Student: The target is the prion-inhibition and propagation HeLo domain-containing protein from Fusarium.

Target sequence: MCDELVQCIFVASVFGLDEKFKQATRVAIMRSTGPIDILGLPMRPDIVDKIEQKRQNLLEDLIAQLNAVLDNLYSDRSCRVLACRLMTLGALTQQMKNTNLHSPRPARPFRNQSLSSALEAVRHFDSPSLYLPSEDISHYSFDQFDSSFQGSKEDVWVLQKDPLSSSRRKKKDRGLFEAEDDEQLNKTPKRLTFHCCRLQAHLEPVIDLLEAKVFTLDIGGP

Starting minibinder: SEEDEEEMIALLKQFVKLIENDDDFFQRFIQGEDDDDFSEEERALVRFLQSLLSFLVRFIERRRR

Here is the predicted structure of the unmutated complex.
């Protein structure tokens, strides 16, 4: 959050530059981590309050949307393969906690949290590595939402061998990856196309929604 | 002095026109990074920004009477 941004908000408010005021205040809403520092400028307090209120409202909406994704992953509607759902839920929960978005659930006034840093963190959440038996995949309908991956239709998909899941040496391990075979791992392009559990497929709509809300913001004024 | 005030008003108008009409400058300015792509004229206005803002504040305070 830079001094130049605050200075621009002030100048735009004084000179009635409505479009520049809108653009600058949207950036302030995205980047601030609390009430903006007015730098000793005689800025109207309602501008500061509106920016802070919009920041908190958008952060609350982001947190609510992320928790809705968590709730959806508890159900078999998201994916009928239990191991896939559980791994996705675990990956999301752990990455949310590591980025201060979960456990505890962030609450108002969201001290030291910006919408931009939260969205950036969410963009970088990784899917778990998934190695599913082909038989389990063949019983689930392919996600029609993901049928648009035209660029990944090639017959050759690389499934990296997980050293832990190649545990044919672990005879007591009854995990969902027990049926893995080294030769089948090297020949898995079409089996991977039946596995539609990508974490970012759940998160991209959340990110897009929040960004669209910011791009339409008008706090009113100057 | 009256001539000094007119000069500061002219510089303020120039800065306002710049941020209003040059979206690329405006976006780079609100990002807060020093940018070697700024022209010398743009850098001159940025360097004087504190003085322009101080004048603007005093100008506003006079008009409150």
């Amino acid at each position: 959050m830079c001094d130049e941004l605050v200075q621009c908000i002030f100048v735009a408010s004084v000179f009635g530059l409505d479009e520049k005021f809108k653009q600058a205040t949207r950036v302030a809403i995205m980047r601030s981590t609390g009430p903006i520092d007015i730098l000793g400028l005689p800025m109207r307090p309602d501008i500061v309050d509106k920016i802070e209120q919009k920041r908190q409202n958008l952060l609350e909406d982001l947190i609510a949307q992320l928790n809705a994704v968590l709730d959806n992953l508890y159900s078999d509607r998201s994916c009928r393969v239990l191991a896939c759902r559980l791994m996705t839920l675990g990956a999301l929960t752990q990455q949310m906690k590591n980025t201060n978005l979960h456990s505890p659930r962030p609450a108002r006034p969201f001290r030291n949290q910006s919408l931009s840093s939260a969205l950036e963190a969410v963009r970088h959440f990784d899917s778990p590595s998934l190695y599913l038996p082909s038989e389990d995949i063949s019983h689930y309908s392919f996600d029609q939402f993901d049928s648009s991956f035209q660029g990944s239709k090639e017959d050759v998909w690389v499934l990296q061998k997980d050293p832990l899941s190649s545990s044919r040496r672990k005879k007591k391990d009854r995990g969902l990856f027990e049926a893995e075979d080294d030769e089948q791992l090297n020949k898995t392009p079409k089996r991977l196309t039946f596995h539609c559990c990508r974490l970012q497929a759940h998160l991209e709509p959340v990110i897009d929604l929040l960004e669209a809300k910011v791009f339409t913001l008008d706090i009113g004024g100057p | 002095s009256e001539e000094d005030e007119e000069e500061m008003i002219a510089l303020l108008k120039q800065f306002v026109k710049l941020i209003e009409n040059d979206d690329d400058f405006f976006q780079r300015f609100i990002q807060g990074e020093d940018d070697d792509d700024f022209s010398e004229e743009e850098r001159a206005l940025v360097r004087f920004l504190q003085s322009l803002l101080s004048f603007l504040v005093r100008f506003i305070e006079r008009r409150r009477r």

Tutor: All structures and outcomes here are computed, not measured, with changes in binding reflecting how a structure prediction model scores each variant's interface.

Student: What does F26L/G32D do? The binder's F26, in helix 2, packs against the target's C8, K20 and Q23, while loop residue G32 grazes its C2 and E4.

Tutor: It ranks far lower than the start, with no reliable placement on the target. Losing the ring or adding an acid near the target's E4 could be responsible.

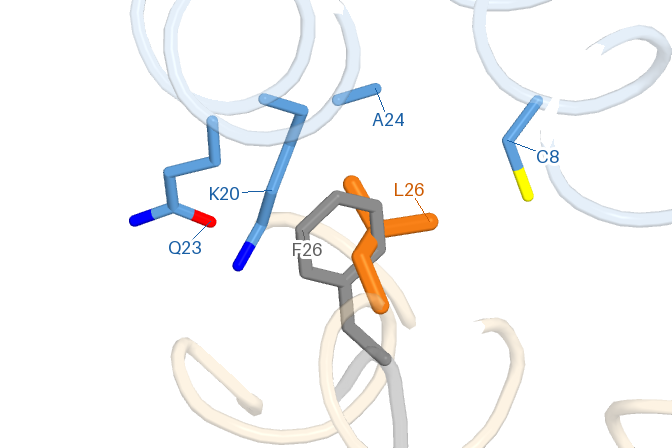
F26L beside the target's C8, K20, Q23 and A24, with the old side chain gray, the new one orange and target residues blue. Only one of the repeated predictions is pictured each time, with dashes for its possible hydrogen bonds; some don't hold up in repeat predictions, and the text doesn't count them.

Student: And F29M/L53R? F29 touches the target's E4 and C8, and L53, in helix 3, its Q7 and F10.

Tutor: This variant is inferior by the score. M29 keeps only the target's E4, R53 moves to its L39, and helix 3 loses other hydrophobic contacts. Arginine may suit that greasy surface poorly, though methionine could share the blame.

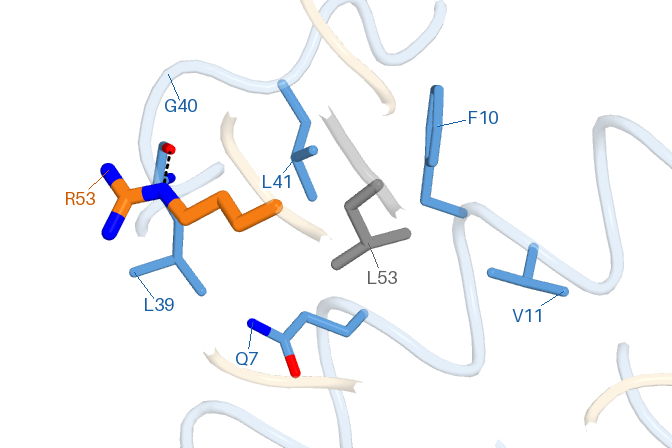
L53R with the target's Q7, F10, V11, L39, G40 and L41.

Student: What about Q31E/R64A? Q31 hydrogen-bonds to the target's R31, and the binder's R64 has no steady partner.

Tutor: The pair ranks higher and becomes the running best. E31 forms a salt bridge with the target's R31, while A64 makes no lasting contact. Charge pairing is a plausible reason, but neither replacement appears alone.

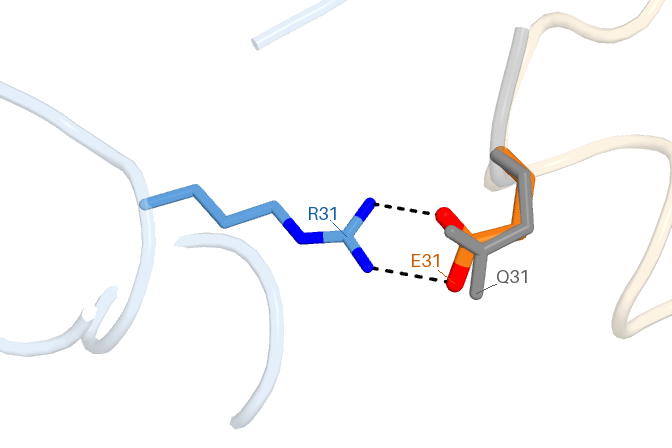
Q31E with the target's R31.

Student: On that design, how does L53E/I60M fare? L53 rests on the target's Q7, and I60, further along helix 3, on its V14.

Tutor: It is predicted to be very harmful, and the model cannot settle on a pose. Burying glutamate may be costly, but methionine's part is unresolved.

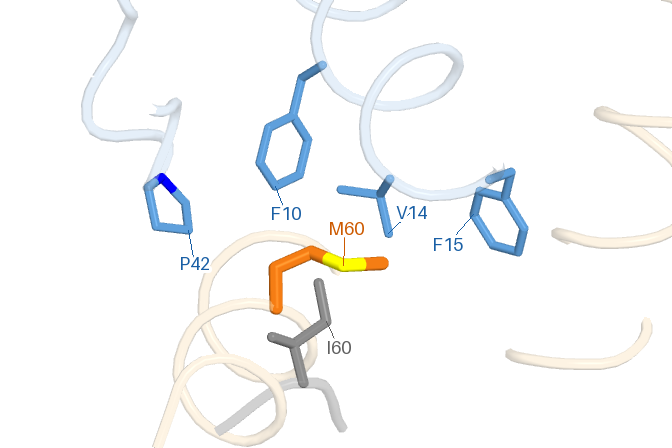
I60M with the target's F10, V14, F15 and P42.

Student: What of I30D? I30, in helix 2, packs against the target's L5, C8 and V27.

Tutor: The variant falls far below the running best, with no trustworthy pose. Aspartate would probably shed water in this nonpolar patch without finding a compensating partner.

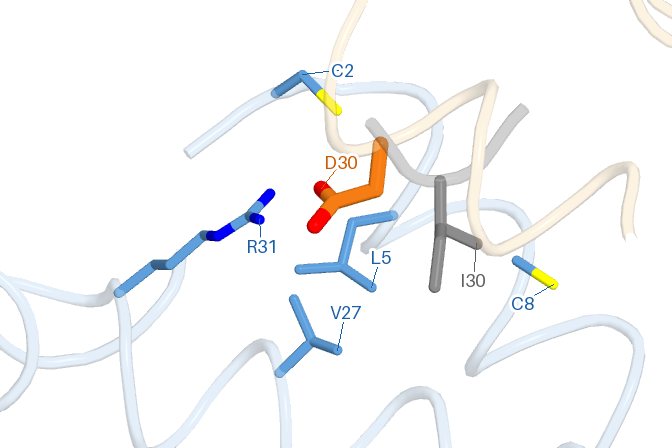
I30D laid onto the earlier design's pose, with the target's C2, L5, C8, V27 and R31.

Student: And F15W? The binder's F15, in helix 1, touches the target's V11.

Tutor: It is much inferior by the score, and its docking is uncertain. The larger ring may not fit, at the interface or within the binder.

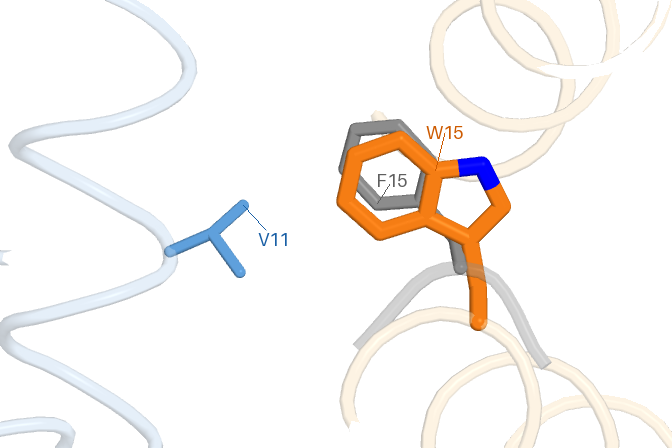
F15W with the target's V11.

Student: How about I19Y/L56Y? I19, in helix 1, contacts the target's C8 and K20, and L56, in helix 3, its F10 and F15.

Tutor: These rank far lower, leaving no dependable pose. Either tyrosine might crowd a space that suits a smaller aliphatic side chain.

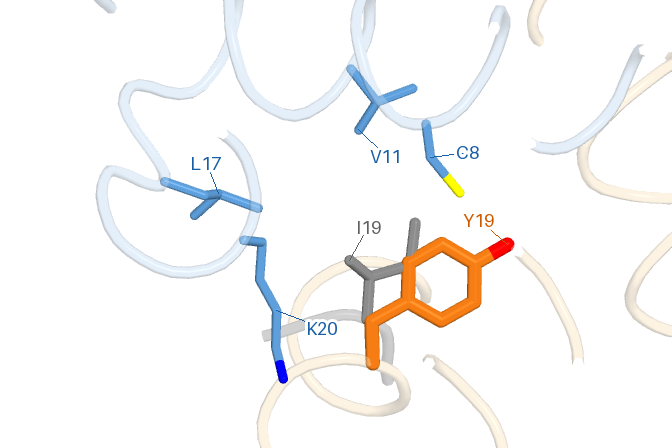
I19Y with the target's C8, V11, L17 and K20.

Student: What happens with F29Y/V57G? F29 lies against the target's E4 and C8, and V57 against its F10 and P42.

Tutor: The prediction is that they do great harm. Y29 keeps its neighbors and adds a hydrogen bond to the target's Q7, but G57 hardly reaches its F10 and P42. Glycine removes packing and tends to destabilize helices, making it the likelier culprit.

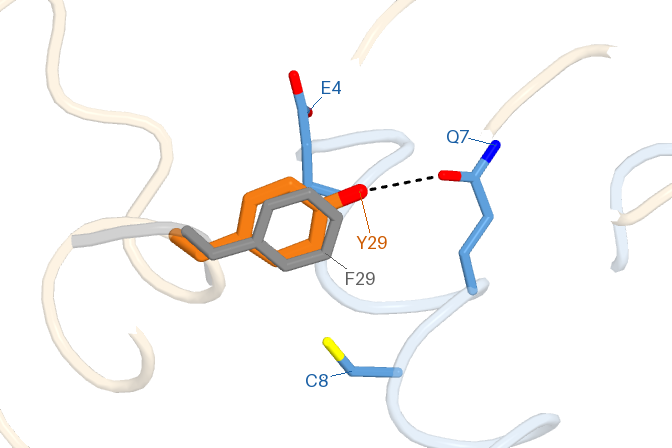
F29Y with the target's E4, Q7 and C8.

Student: And I30L, where isoleucine meets the target's L5, C8 and V27?

Tutor: It is superior by the score and becomes the running best. L30 keeps those partners and also reaches the target's Q23 and A24. The pose shifts, bringing the binder's M8 onto the target's F15 and loosening some other helix 1 contacts. Leucine stays nonpolar, unlike aspartate, and its different branching seems to fit better.

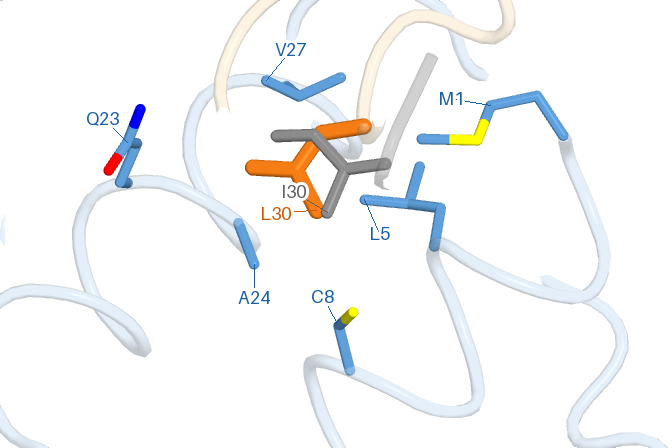
I30L with the target's M1, L5, C8, Q23, A24 and V27.

Student: What does D23S do there? D23, in helix 2, forms a salt bridge with the target's K20.

Tutor: It ranks far lower, with no convincing pose. Serine cannot supply the charge pairing, which this particular design may depend on.

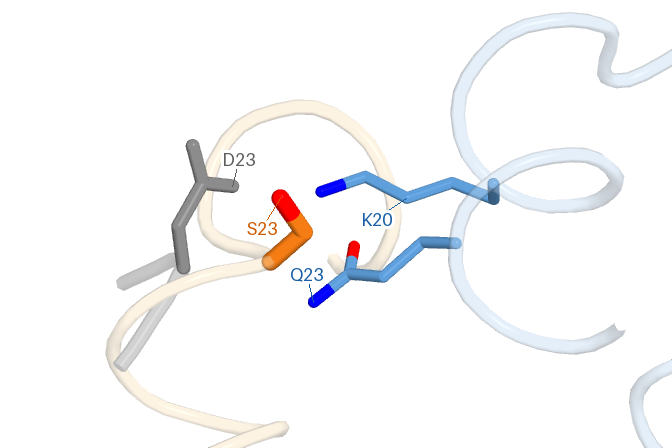
D23S laid onto the earlier design's pose, with the target's K20 and Q23.

Student: And V16I/L53F/I60Y? V16, in helix 1, touches the target's L17. L53 now meets its E4, Q7, C8 and V11, and I60 its F10, V11, V14 and F15.

Tutor: Together they are predicted to be very harmful, and no reliable complex emerges. The new rings may overfill the helix 3 face, though no replacement is isolated.

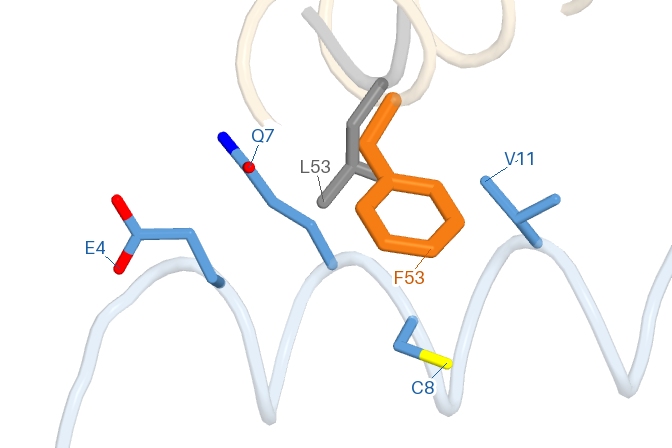
L53F with the target's E4, Q7, C8 and V11.

Student: What about V16I/I60A/E61V? V16 and I60 have those same partners, and E61 lies against the target's L41.

Tutor: This combination ranks higher and is carried forward. I16 stays on the target's L17, A60 touches its F10, V14 and F15, and V61 meets its F10 and P42. The binder's R63 and A64 join that patch too. A smaller residue at 60 may let the helix approach while valine adds nonpolar surface, but the credit cannot be divided.

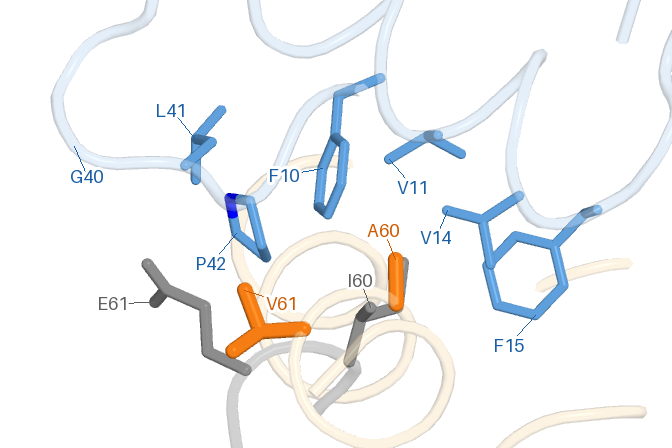
I60A/E61V with the target's F10, V11, V14, F15, G40, L41 and P42.

Student: How does A60S compare, with A60 sitting on the target's F10, V14 and F15?

Tutor: It lands far below the running best. S60 keeps the target's F10 and V14 but loses its F15. A hydroxyl is probably unwelcome on this hydrophobic surface, so being small is not enough.

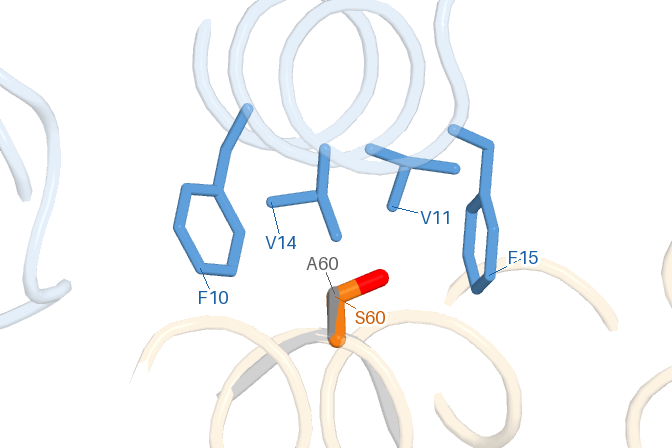
A60S with the target's F10, V11, V14 and F15.

Student: And M8I/A60W? M8, in helix 1, touches the target's F15, and A60 occupies the patch just described.

Tutor: The variant is far inferior by the score. I8 has no steady contact, and although W60 keeps alanine's partners, the binder's R63 and A64 lose their hold on the patch. Tryptophan may prop the helix away, and the loss at position 8 could also matter.

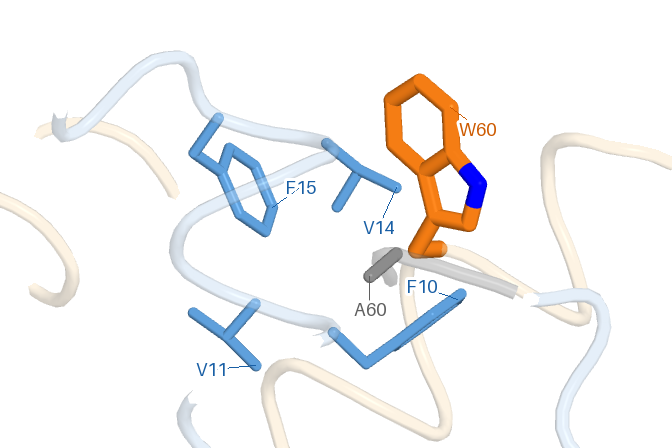
A60W with the target's F10, V11, V14 and F15.

Student: What does D23S do on the current running best, where D23 still pairs with the target's K20?

Tutor: Here it is predicted to be harmless but no improvement, so D23 stays. S23 only brushes the target's K20 and Q23. Perhaps the added helix 3 packing makes the salt bridge dispensable, which would explain why the same replacement was so costly earlier.

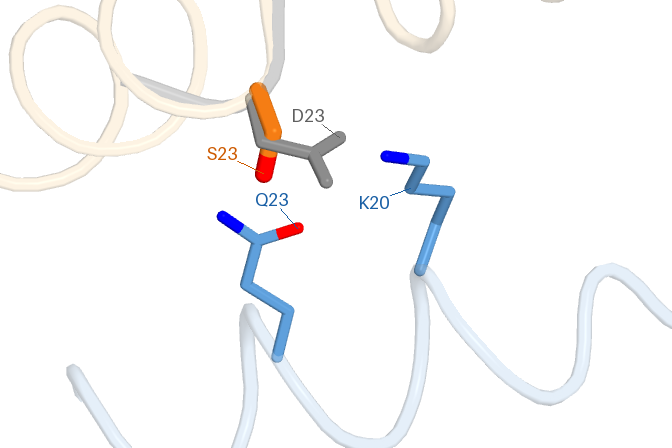
D23S with the target's K20 and Q23.

Student: Which design is best overall?

Tutor: The one carrying V16I/I30L/Q31E/I60A/E61V/R64A, which ranks far higher than the start and has a confidently predicted interface.

Final sequence: SEEDEEEMIALLKQFIKLIENDDDFFQRFLEGEDDDDFSEEERALVRFLQSLLSFLVRFAVRRAR

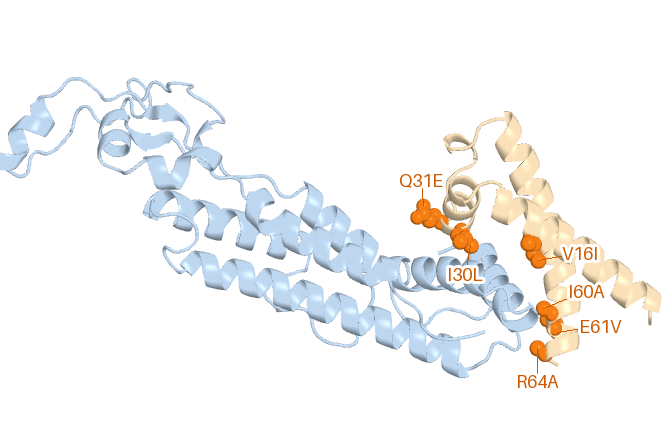
The whole final complex, with the target pale blue, the binder pale orange and side chains that differ from the start as orange spheres.

Student: So what does this target want from a binder?

Tutor: The predictions favor nonpolar packing with charged partners alongside. On binder helix 2, they favor leucine at 30 against the target's L5, C8, A24 and V27, with F26 and F29 retained nearby. The binder's E31 suits the target's R31, and D23 pairs with its K20, though the need for that bridge depends on the rest of the design.

On helix 3, they favor L53, L56 and V57 along the target's Q7 and V11, then small nonpolar residues, A60, V61 and A64, over its F10, V14, F15 and P42. On helix 1, the binder's M8 meets the target's F15, and the binder's F15 and I16 cover its L17.

The clearest things to avoid are aspartate at binder position 30, serine at 60 and tryptophan at 15. Charge at 53, glycine at 57 and large rings at 19, 53, 56 or 60 also look unfavorable, though that evidence comes only from combined replacements.